# Fitting an antibody to a clostridial DAD domain-containing protein

The starting design is an antibody Fv, a pair of heavy and light variable domains, with no reliably predicted position on its target, a DAD domain-containing protein from Clostridia. Every structure and every effect on binding here comes from computation, not experiment.

Target sequence: MIYPDFYPFYATQGSPGFYNEEREQEKEFDLMRSYYPDTARRIQEKAEAQCQLLDYEGSRLYDEYPDRFMLYHICHQVKGQMEGDTSVQEIPGGFLDDLIEVLVYQEISRRRCRRRRCRKCFRTEY

Starting design: VH: QVQLVQSGAEVKKPGASVKVSCKASGYTLSNGFINWVRQATGQGLEWMGWMDLRSGETGYAQKFQGRVTMTRNTSISTAYMELSSLRSEDTAVYYCAREHGTLFLFDLGLMEVWGQGTTVTVSS VL: QSVLTQPPSVSAAPGQKVTISCSGSSSIIDSDALYWYQQLPGTAPKLLIYSYNERNSGIPDRFSGSKSGTSATLGITGLQTGDEADYYCGTLDDLDGANYVFGGGTKLTVL

This is the structural model for those sequences.
């Protein structure tokens, strides 16, 4: 059988069941994001961009306890990228900070959850 | 009310170590961050490091790397700072300070509650 | 030898106004994690201002904070003899580090 080495390796990495679940979760997130109020959607876009810069193997983003100074810098960058954005001009500064933190934490949580399942699937350690 | 009560004054010789305690009164010291700050006579405040009370992880100022150790015993609500290889320039008042309760990222470094200070004198 | 520079002393008469500056690089002063502490003689420091301009609970409104450019400022109006103290600014040292830093301190004398 020309497929047993690739088939176990290929199947565990590309298992249709795990890919379909991950794809369905991404589609569900995309649907919920489409309902976001305009300000929240713009913050979410900045949070995704900032987290993407850190989304690599061995990143501190995936430490058991993410570094709080890293978290601060992500939130601070997102806040800086919202400067001049008219959608946030009417938001009290304290509420804007809270919204940024929540959306950044949710995005980090979403990426950490996705990576854990991908590692489990590819490692076949059930 | 929450207070931080520190151990009493210490007199040490050069080369010795000192261990200062910081006990929470009326509060369980189980999470958040404790900082240690020192002040030599007539000088400014100098940050020494922080400790995460939940995990026990620490971050030390580079000046004190290798000489300072921060620990805690959450069952008695007490944090500790130990400074080794003491020199005369380590003579100072040492403060513990608790950061605001949970992590609010836009409030990093907010040392809300301070202990009374512990005088450490290093002399020959 | 602090990355935050404060004047070593300031003075003014009772009832007057005084400002205390805290200067650093723009990346440091742009931090929202900027604080002011008061240290009365023989006591531990006390938090006055957090988030560069928010008064701590119980702090009278004659204390105020602001920032502009590479400088943060503590303002004190209606000076009282009880305001005679050392004042420190504090913040994060750098964007990547886990270091807190204090300014060198400013002694306020009320004459």
């Amino acid at each position: 059988m020309i497929y047993p080495d690739f088939y176990p390796f290929y199947a565990t990495q590309g298992s249709p069941g795990f890919y379909n679940e991950e794809r369905e979760q991404e589609k569900e997130f995309d649907l919920m994001r489409s309902y976001y109020p305009d300000t929240a959607r713009r913050i979410q876009e900045k949070a995704e961009a900032q987290c993407q810069l850190l989304d690599y193997e061995g990143s501190r983003l995936y430490d058991e306890y993410p570094d709080r100074f890293m978290l601060y810098h992500i939130c601070h960058q997102v806040k800086g990228q919202m400067e001049g954005d008219t959608s946030v001009q009417e938001i009290p500064g304290g509420f804007l900070d809270d919204l940024i933190e929540v959306l950044v934490y949710q995005e980090i949580s979403r990426r950490r959850c996705r990576r854990r399942r991908c590692r489990k699937c590819f490692r076949t350690e059930y | 009310q929450v207070q931080l009560v520190q151990s009493g004054a210490e007199v040490k010789k050069p080369g010795a170590s000192v261990k200062v305690s910081c006990k929470a009164s009326g509060y369980t010291l189980s999470n958040g961050f404790i900082n240690w700050v020192r002040q030599a006579t007539g000088q400014g405040l100098e940050w020494m490091g922080w400790m995460d009370l939940r995990s026990g992880e620490t971050g030390y100022a580079q000046k004190f790397q290798g000489r300072v150790t921060m620990t805690r015993n959450t069952s008695i609500s007490t944090a500790y700072m130990e400074l080794s290889s003491l020199r005369s320039e380590d003579t100072a008042v040492y403060y513990c300070a608790r950061e605001h309760g949970t992590l609010f990222l836009f409030d990093l470094g907010l040392m809300e509650v301070w202990g009374q200070g512990t005088t450490v004198t290093v002399s020959s | 030898q602090s990355v935050l520079t404060q004047p070593p002393s300031v003075s003014a008469a009772p009832g007057q106004k005084v400002t205390i500056s805290c200067s650093g690089s723009s990346s440091i002063i742009d931090s929202d994690a900027l604080y002011w502490y008061q240290q009365l003689p023989g006591t531990a420091p006390k938090l006055l201002i957090y988030s560069y301009n928010e008064r701590n609970s119980g702090i009278p409104d004659r204390f105020s904070g602001s920032k502009s450019g590479t400088s943060a400022t503590l303002g004190i109006t209606g000076l009282q003899t009880g305001d005679e103290a050392d004042y420190y600014c504090g913040t994060l040292d750098d964007l990547d580090g886990a270091n807190y830093v204090f300014g060198g301190g400013t002694k306020l004398t009320v004459l």

Binder residues carry H: for the heavy chain or L: for the light chain, and target residues have no prefix. Numbering runs sequentially along each chain, not by an antibody scheme. Each step modifies the current lead, the best design so far.

## The CDR3 loops and CDR-H2

Does L:L92V, which shortens a CDR-L3 leucine with no assignable contacts, make the starting design hold the target more firmly? No, predicted binding is about the same. The antibody's placement remains uncertain, and the leucine stays.

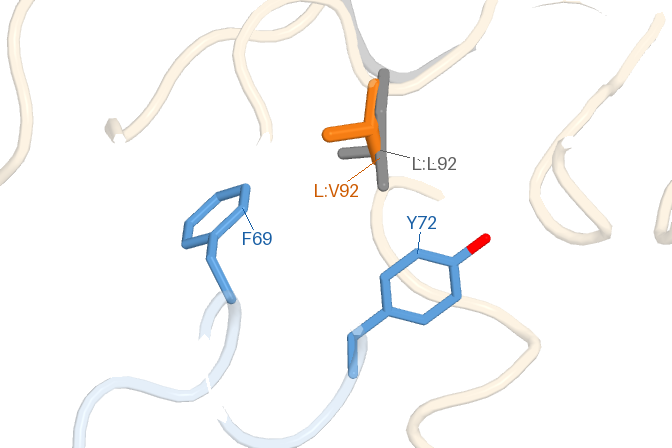
L:L92V near target F69 and Y72, with the old side chain gray, the new one orange and target residues blue. Dashes in these pictures mark polar contacts in a single prediction; the text goes by what most predictions agree on, which may be fewer bonds.

H:L105 in CDR-H3 likewise has no known partners. Should H:L105I be a priority when choosing binders to make? Yes, predicted binding rises, and this becomes the current lead. The model now settles on a pose, with the isoleucine against target R68, L71, Y72, C75 and E101 and its backbone hydrogen-bonded to E101. Leucine and isoleucine are the same size, so branching nearer the backbone probably suits this helical surface better.

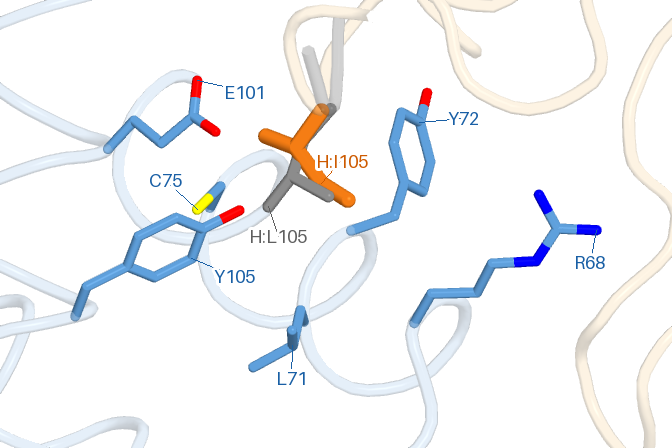
H:L105I among target R68, L71, Y72, C75, E101 and Y105.

In CDR-H2, H:E57 makes no consistent contact with the target. Does H:E57N reduce binding? No, it increases predicted binding and is carried forward. The asparagine only grazes target Y65, while L:Y100 loses its hydrogen bond to R68 and its packing against F69. Removing a negative charge may help, but these contacts do not explain the gain.

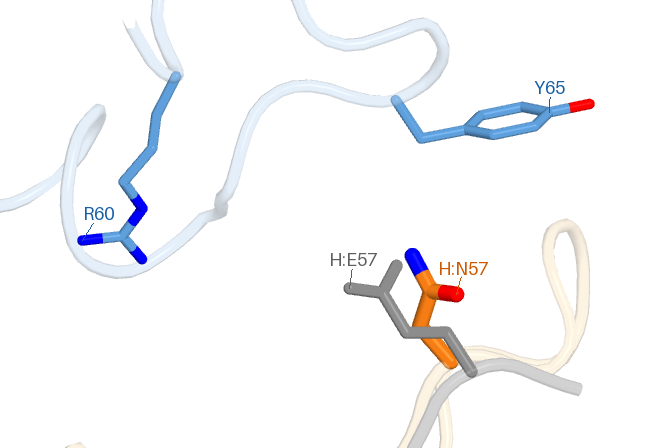
H:E57N near target R60 and Y65.

The next step combines H:G32Y, L:L92V and L:L95I. The CDR-H1 glycine has no regular partner, L:L92 rests on target Y72, and L:L95 meets Y72 and H73. Is the target held more firmly? No, about as firmly in the model, so the current lead stands. The new tyrosine and isoleucine find no lasting contact, the valine lies against F69, and L:Y100 recovers its contacts with R68 and F69. Gains and losses may cancel.

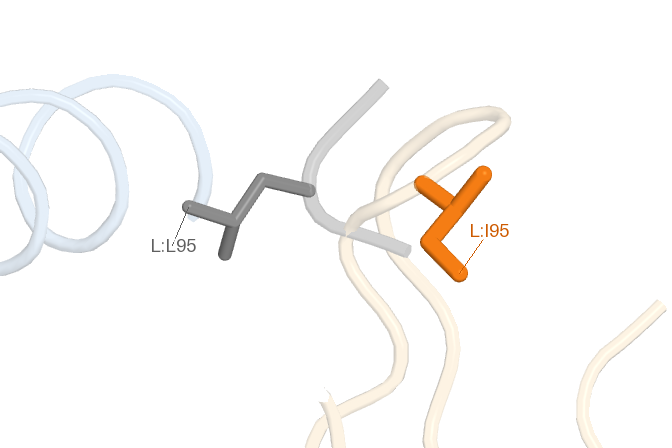
L:L95I, with the old binder laid onto the new pose and no target residue close enough to draw.

## CDR-H3 and the surrounding loops

H:I105 nestles among target R68, L71, Y72, C75 and E101. Does H:I105Y deserve priority? No, predicted binding falls sharply, and isoleucine stays. The variant has no dependable pose, suggesting that a tyrosine ring is too bulky for the space isoleucine fills.

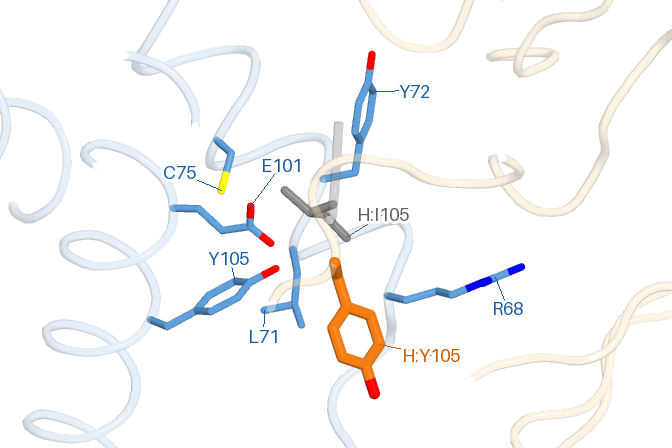
H:I105Y among target R68, L71, Y72, C75, E101 and Y105.

Its neighbor H:F104 only brushes target D98 and E101. Does H:F104Y weaken binding? No, computed binding holds, with no gain to carry forward. Tyrosine skims the same acidic residues, so its added hydroxyl apparently finds little to do.

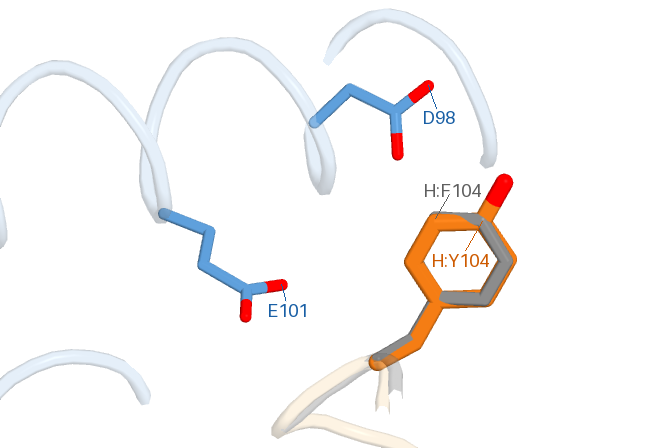
H:F104Y beside target D98 and E101.

H:F33 in CDR-H1 leans on target R68, while in CDR-L3, L:L95 meets Y72 and H73 and L:A98 meets F69. Do H:F33Y, L:L95I and L:A98P together tighten the hold? No, the prediction hardly moves, and none is kept. Tyrosine and proline retain their predecessors' partners, while isoleucine loses touch. New packing of H:W50 on R68 and H:F104 on D98 may offset that loss.

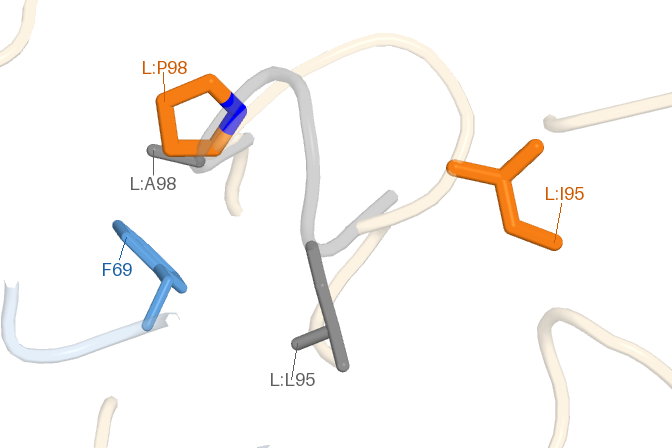
L:L95I and L:A98P with target F69, the old binder laid onto the new pose.

H:F106 in CDR-H3 lies against target C75, K79, D97 and I100. Is H:F106H one to prioritize? No, predicted binding drops steeply, and it is set aside. The model can no longer place the antibody reliably. Histidine's smaller, more polar ring probably makes a poor partner for C75, I100 and the hydrocarbon stem of K79.

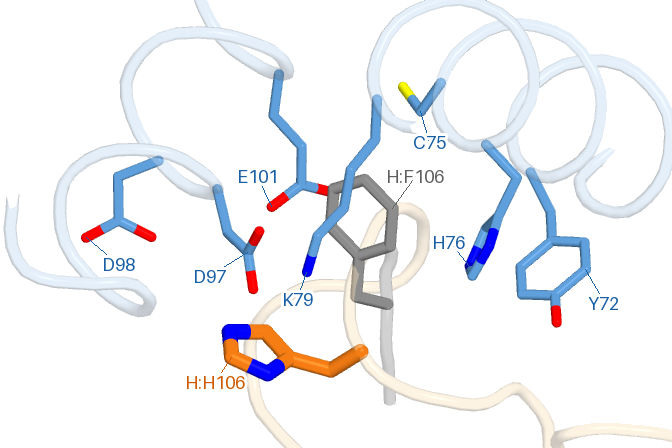
H:F106H with nearby target residues including C75, H76, K79 and D97.

Does H:F106I, replacing that same ring against C75, K79, D97 and I100, reduce binding? Yes, by a large margin in the prediction, so phenylalanine stays. Again no clear pose emerges. Hydrophobicity alone seems insufficient: the site appears to need a side chain that is broad and flat as well.

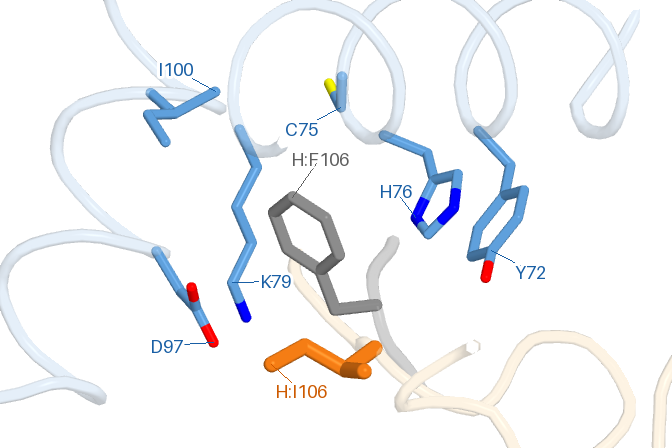
H:F106I laid onto the earlier design's pose, with target Y72, C75, H76, K79, D97 and I100.

In CDR-H2, H:W50 rests against target F69. Does H:W50P leave the target more firmly bound? No, modelled binding is about equal, and tryptophan is retained. Proline scarcely reaches F69, which suggests that this tryptophan's packing is dispensable in the current lead.

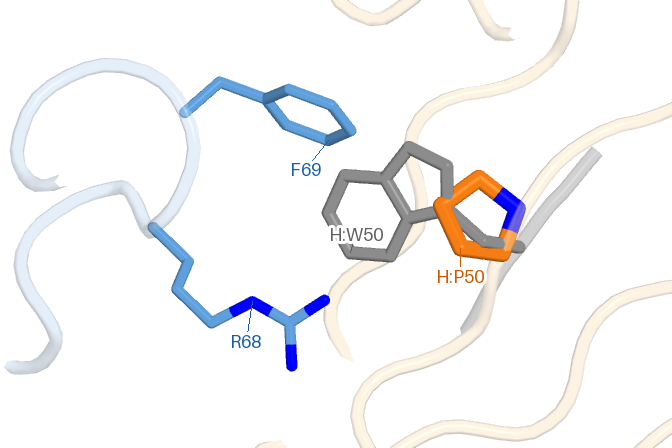
H:W50P near target R68 and F69.

Back in CDR-H3, H:F104 has only glancing contact with target D98 and E101. Should H:F104S move up the list to make? Yes, predicted binding improves, and it joins the current lead. Serine forms a hydrogen bond to E101. A small polar group probably suits this acidic patch better than a large ring with little to pack against.

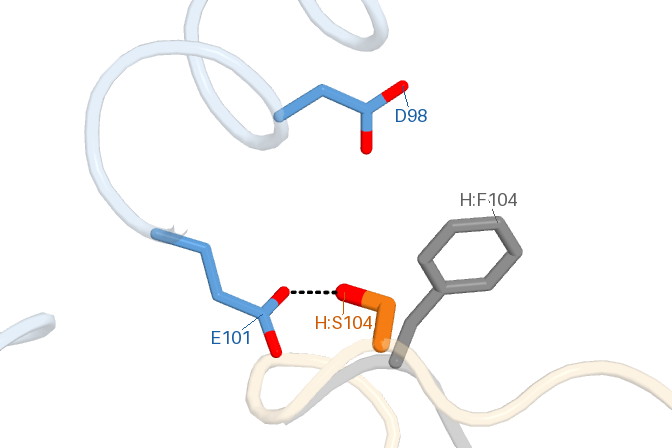
H:F104S beside target D98 and E101.

H:F106R puts a positive charge where phenylalanine meets target C75, K79, D97 and I100. Does it cost binding? Yes, the predicted loss is large, and the substitution is dropped. Arginine reaches G94 and forms a salt bridge with D97, and L:Y100 regains R68 and F69. But the packing on C75, K79 and I100 disappears, and H:I105 loses R68 and L71. The charge pair apparently cannot repay that lost packing.

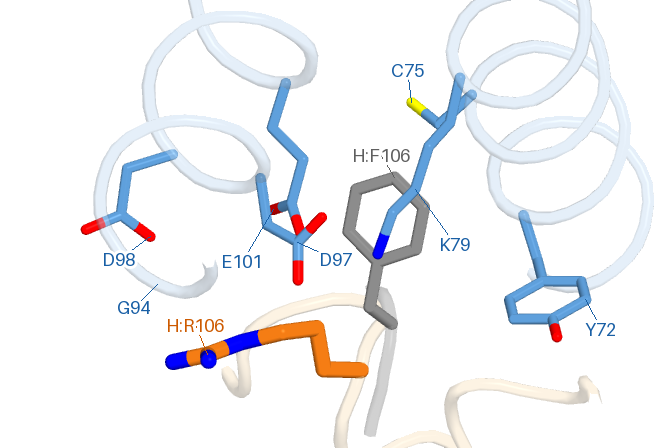
H:F106R with nearby target residues including C75, K79, G94 and D97.

## Around target R68 and F69

In CDR-L3, L:L92 now contacts target F69 and Y72, L:N99 grazes F69, and L:Y100 has no stable partner. Do L:L92V, L:N99R and L:Y100L together give a firmer hold? Yes, the predicted hold is firmer, and all three are carried forward.

Valine keeps F69 and Y72, arginine still only grazes F69, and the new leucine settles against F69. The heavy chain adjusts too: H:W47 gains packing on F69, H:W50 on R68 and H:N57 on Y65, while H:R54 leaves Y65 and H:I105 leaves R68. A better nonpolar enclosure of F69 is a plausible reason, but no single substitution can take the credit.

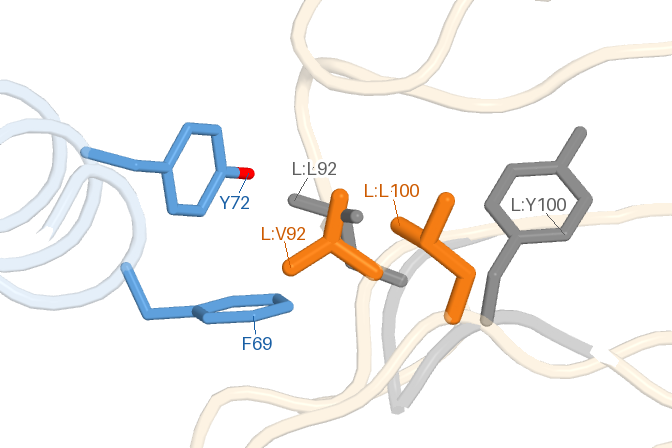
L:L92V and L:Y100L with target F69 and Y72.

H:F33 still leans on target R68. Is H:F33Y worth prioritizing on its own? Not particularly, since expected binding is essentially unchanged, and phenylalanine stays. Tyrosine meets R68 too, so the shared ring probably supplies the contact.

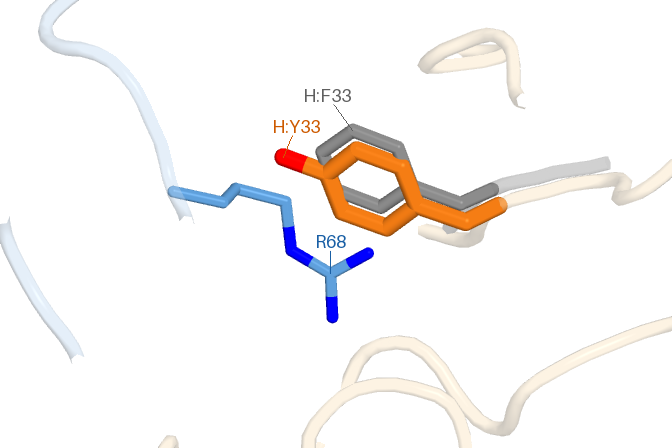
H:F33Y against target R68.

## The acidic patch around target E101

In the current lead, H:S104 only brushes target E101, without its earlier hydrogen bond. Does H:S104T reduce binding? No, predicted binding holds level, and serine remains. Threonine lightly touches D97, D98 and E101, so there seems to be room for an extra methyl group.

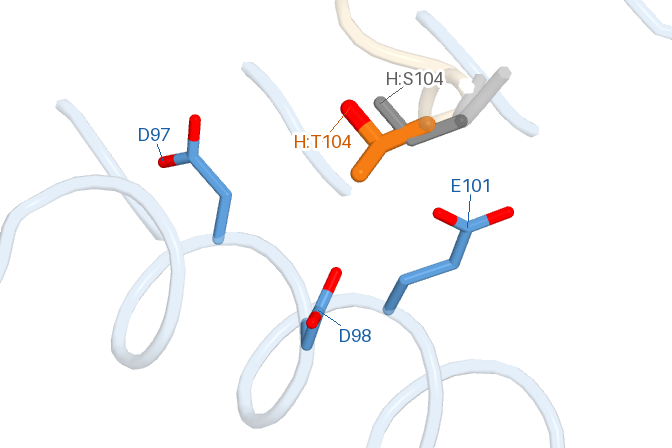
H:S104T beside target D97, D98 and E101.

Does H:S104Y, replacing that same serine at the fringe of E101, secure the target more firmly? No, less firmly according to the model, so serine is kept. Tyrosine skims G94, D97, D98 and E101 without settling on any. This fits its earlier tie with phenylalanine: small polar residues seem preferable to rings here, even without a persistent hydrogen bond.

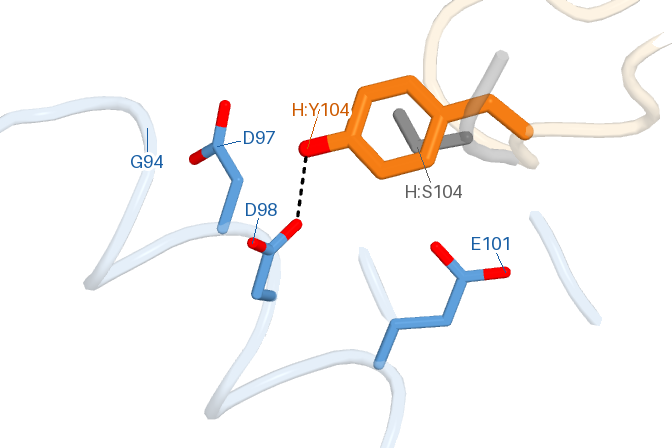
H:S104Y beside target G94, D97, D98 and E101.

## The whole interface

The best design carries H:E57N, H:F104S, H:L105I, L:L92V, L:N99R and L:Y100L. It is predicted to bind far better than the start, with a confidently modelled interface.

Final design: VH: QVQLVQSGAEVKKPGASVKVSCKASGYTLSNGFINWVRQATGQGLEWMGWMDLRSGNTGYAQKFQGRVTMTRNTSISTAYMELSSLRSEDTAVYYCAREHGTLSIFDLGLMEVWGQGTTVTVSS VL: QSVLTQPPSVSAAPGQKVTISCSGSSSIIDSDALYWYQQLPGTAPKLLIYSYNERNSGIPDRFSGSKSGTSATLGITGLQTGDEADYYCGTVDDLDGARLVFGGGTKLTVL

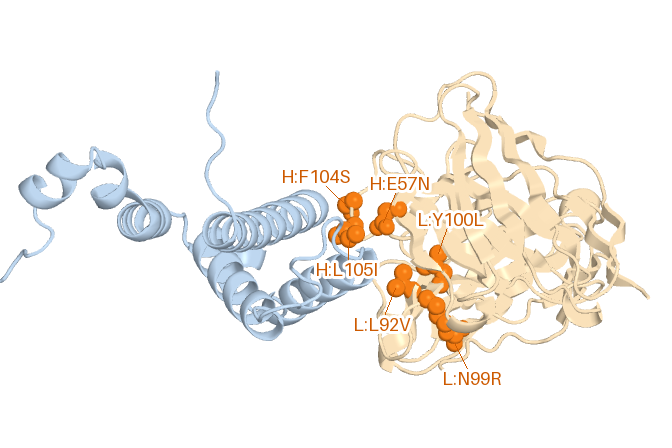
The final complex, with the target pale blue, the binder pale orange and side chains that differ from the start as orange spheres.

The predictions favor a binder that fits CDR-H3 closely against the target's helices. That means isoleucine at H:105, against L71, Y72 and C75 with a backbone hydrogen bond to E101, and phenylalanine at H:106, against C75, K79, D97 and I100. They prefer serine or threonine at H:104 beside the acidic patch, and neutral asparagine over glutamate at H:57 near the target's loop residue Y65.

The favored design also surrounds target F69 with nonpolar side chains from H:W47, H:W50, H:L108, L:V92, L:A98 and L:L100. Its polar contacts, untested by substitution, include salt bridges from H:E99 to R68 and L:D32 to K79, and hydrogen bonds from L:S31 to Y72, L:D32 to H76 and L:D94 to H73.

The predictions argue against bulky rings at H:104 or H:105, and against trading the phenylalanine at H:106 for a polar ring, a branched chain or a charge, even one that gains a salt bridge.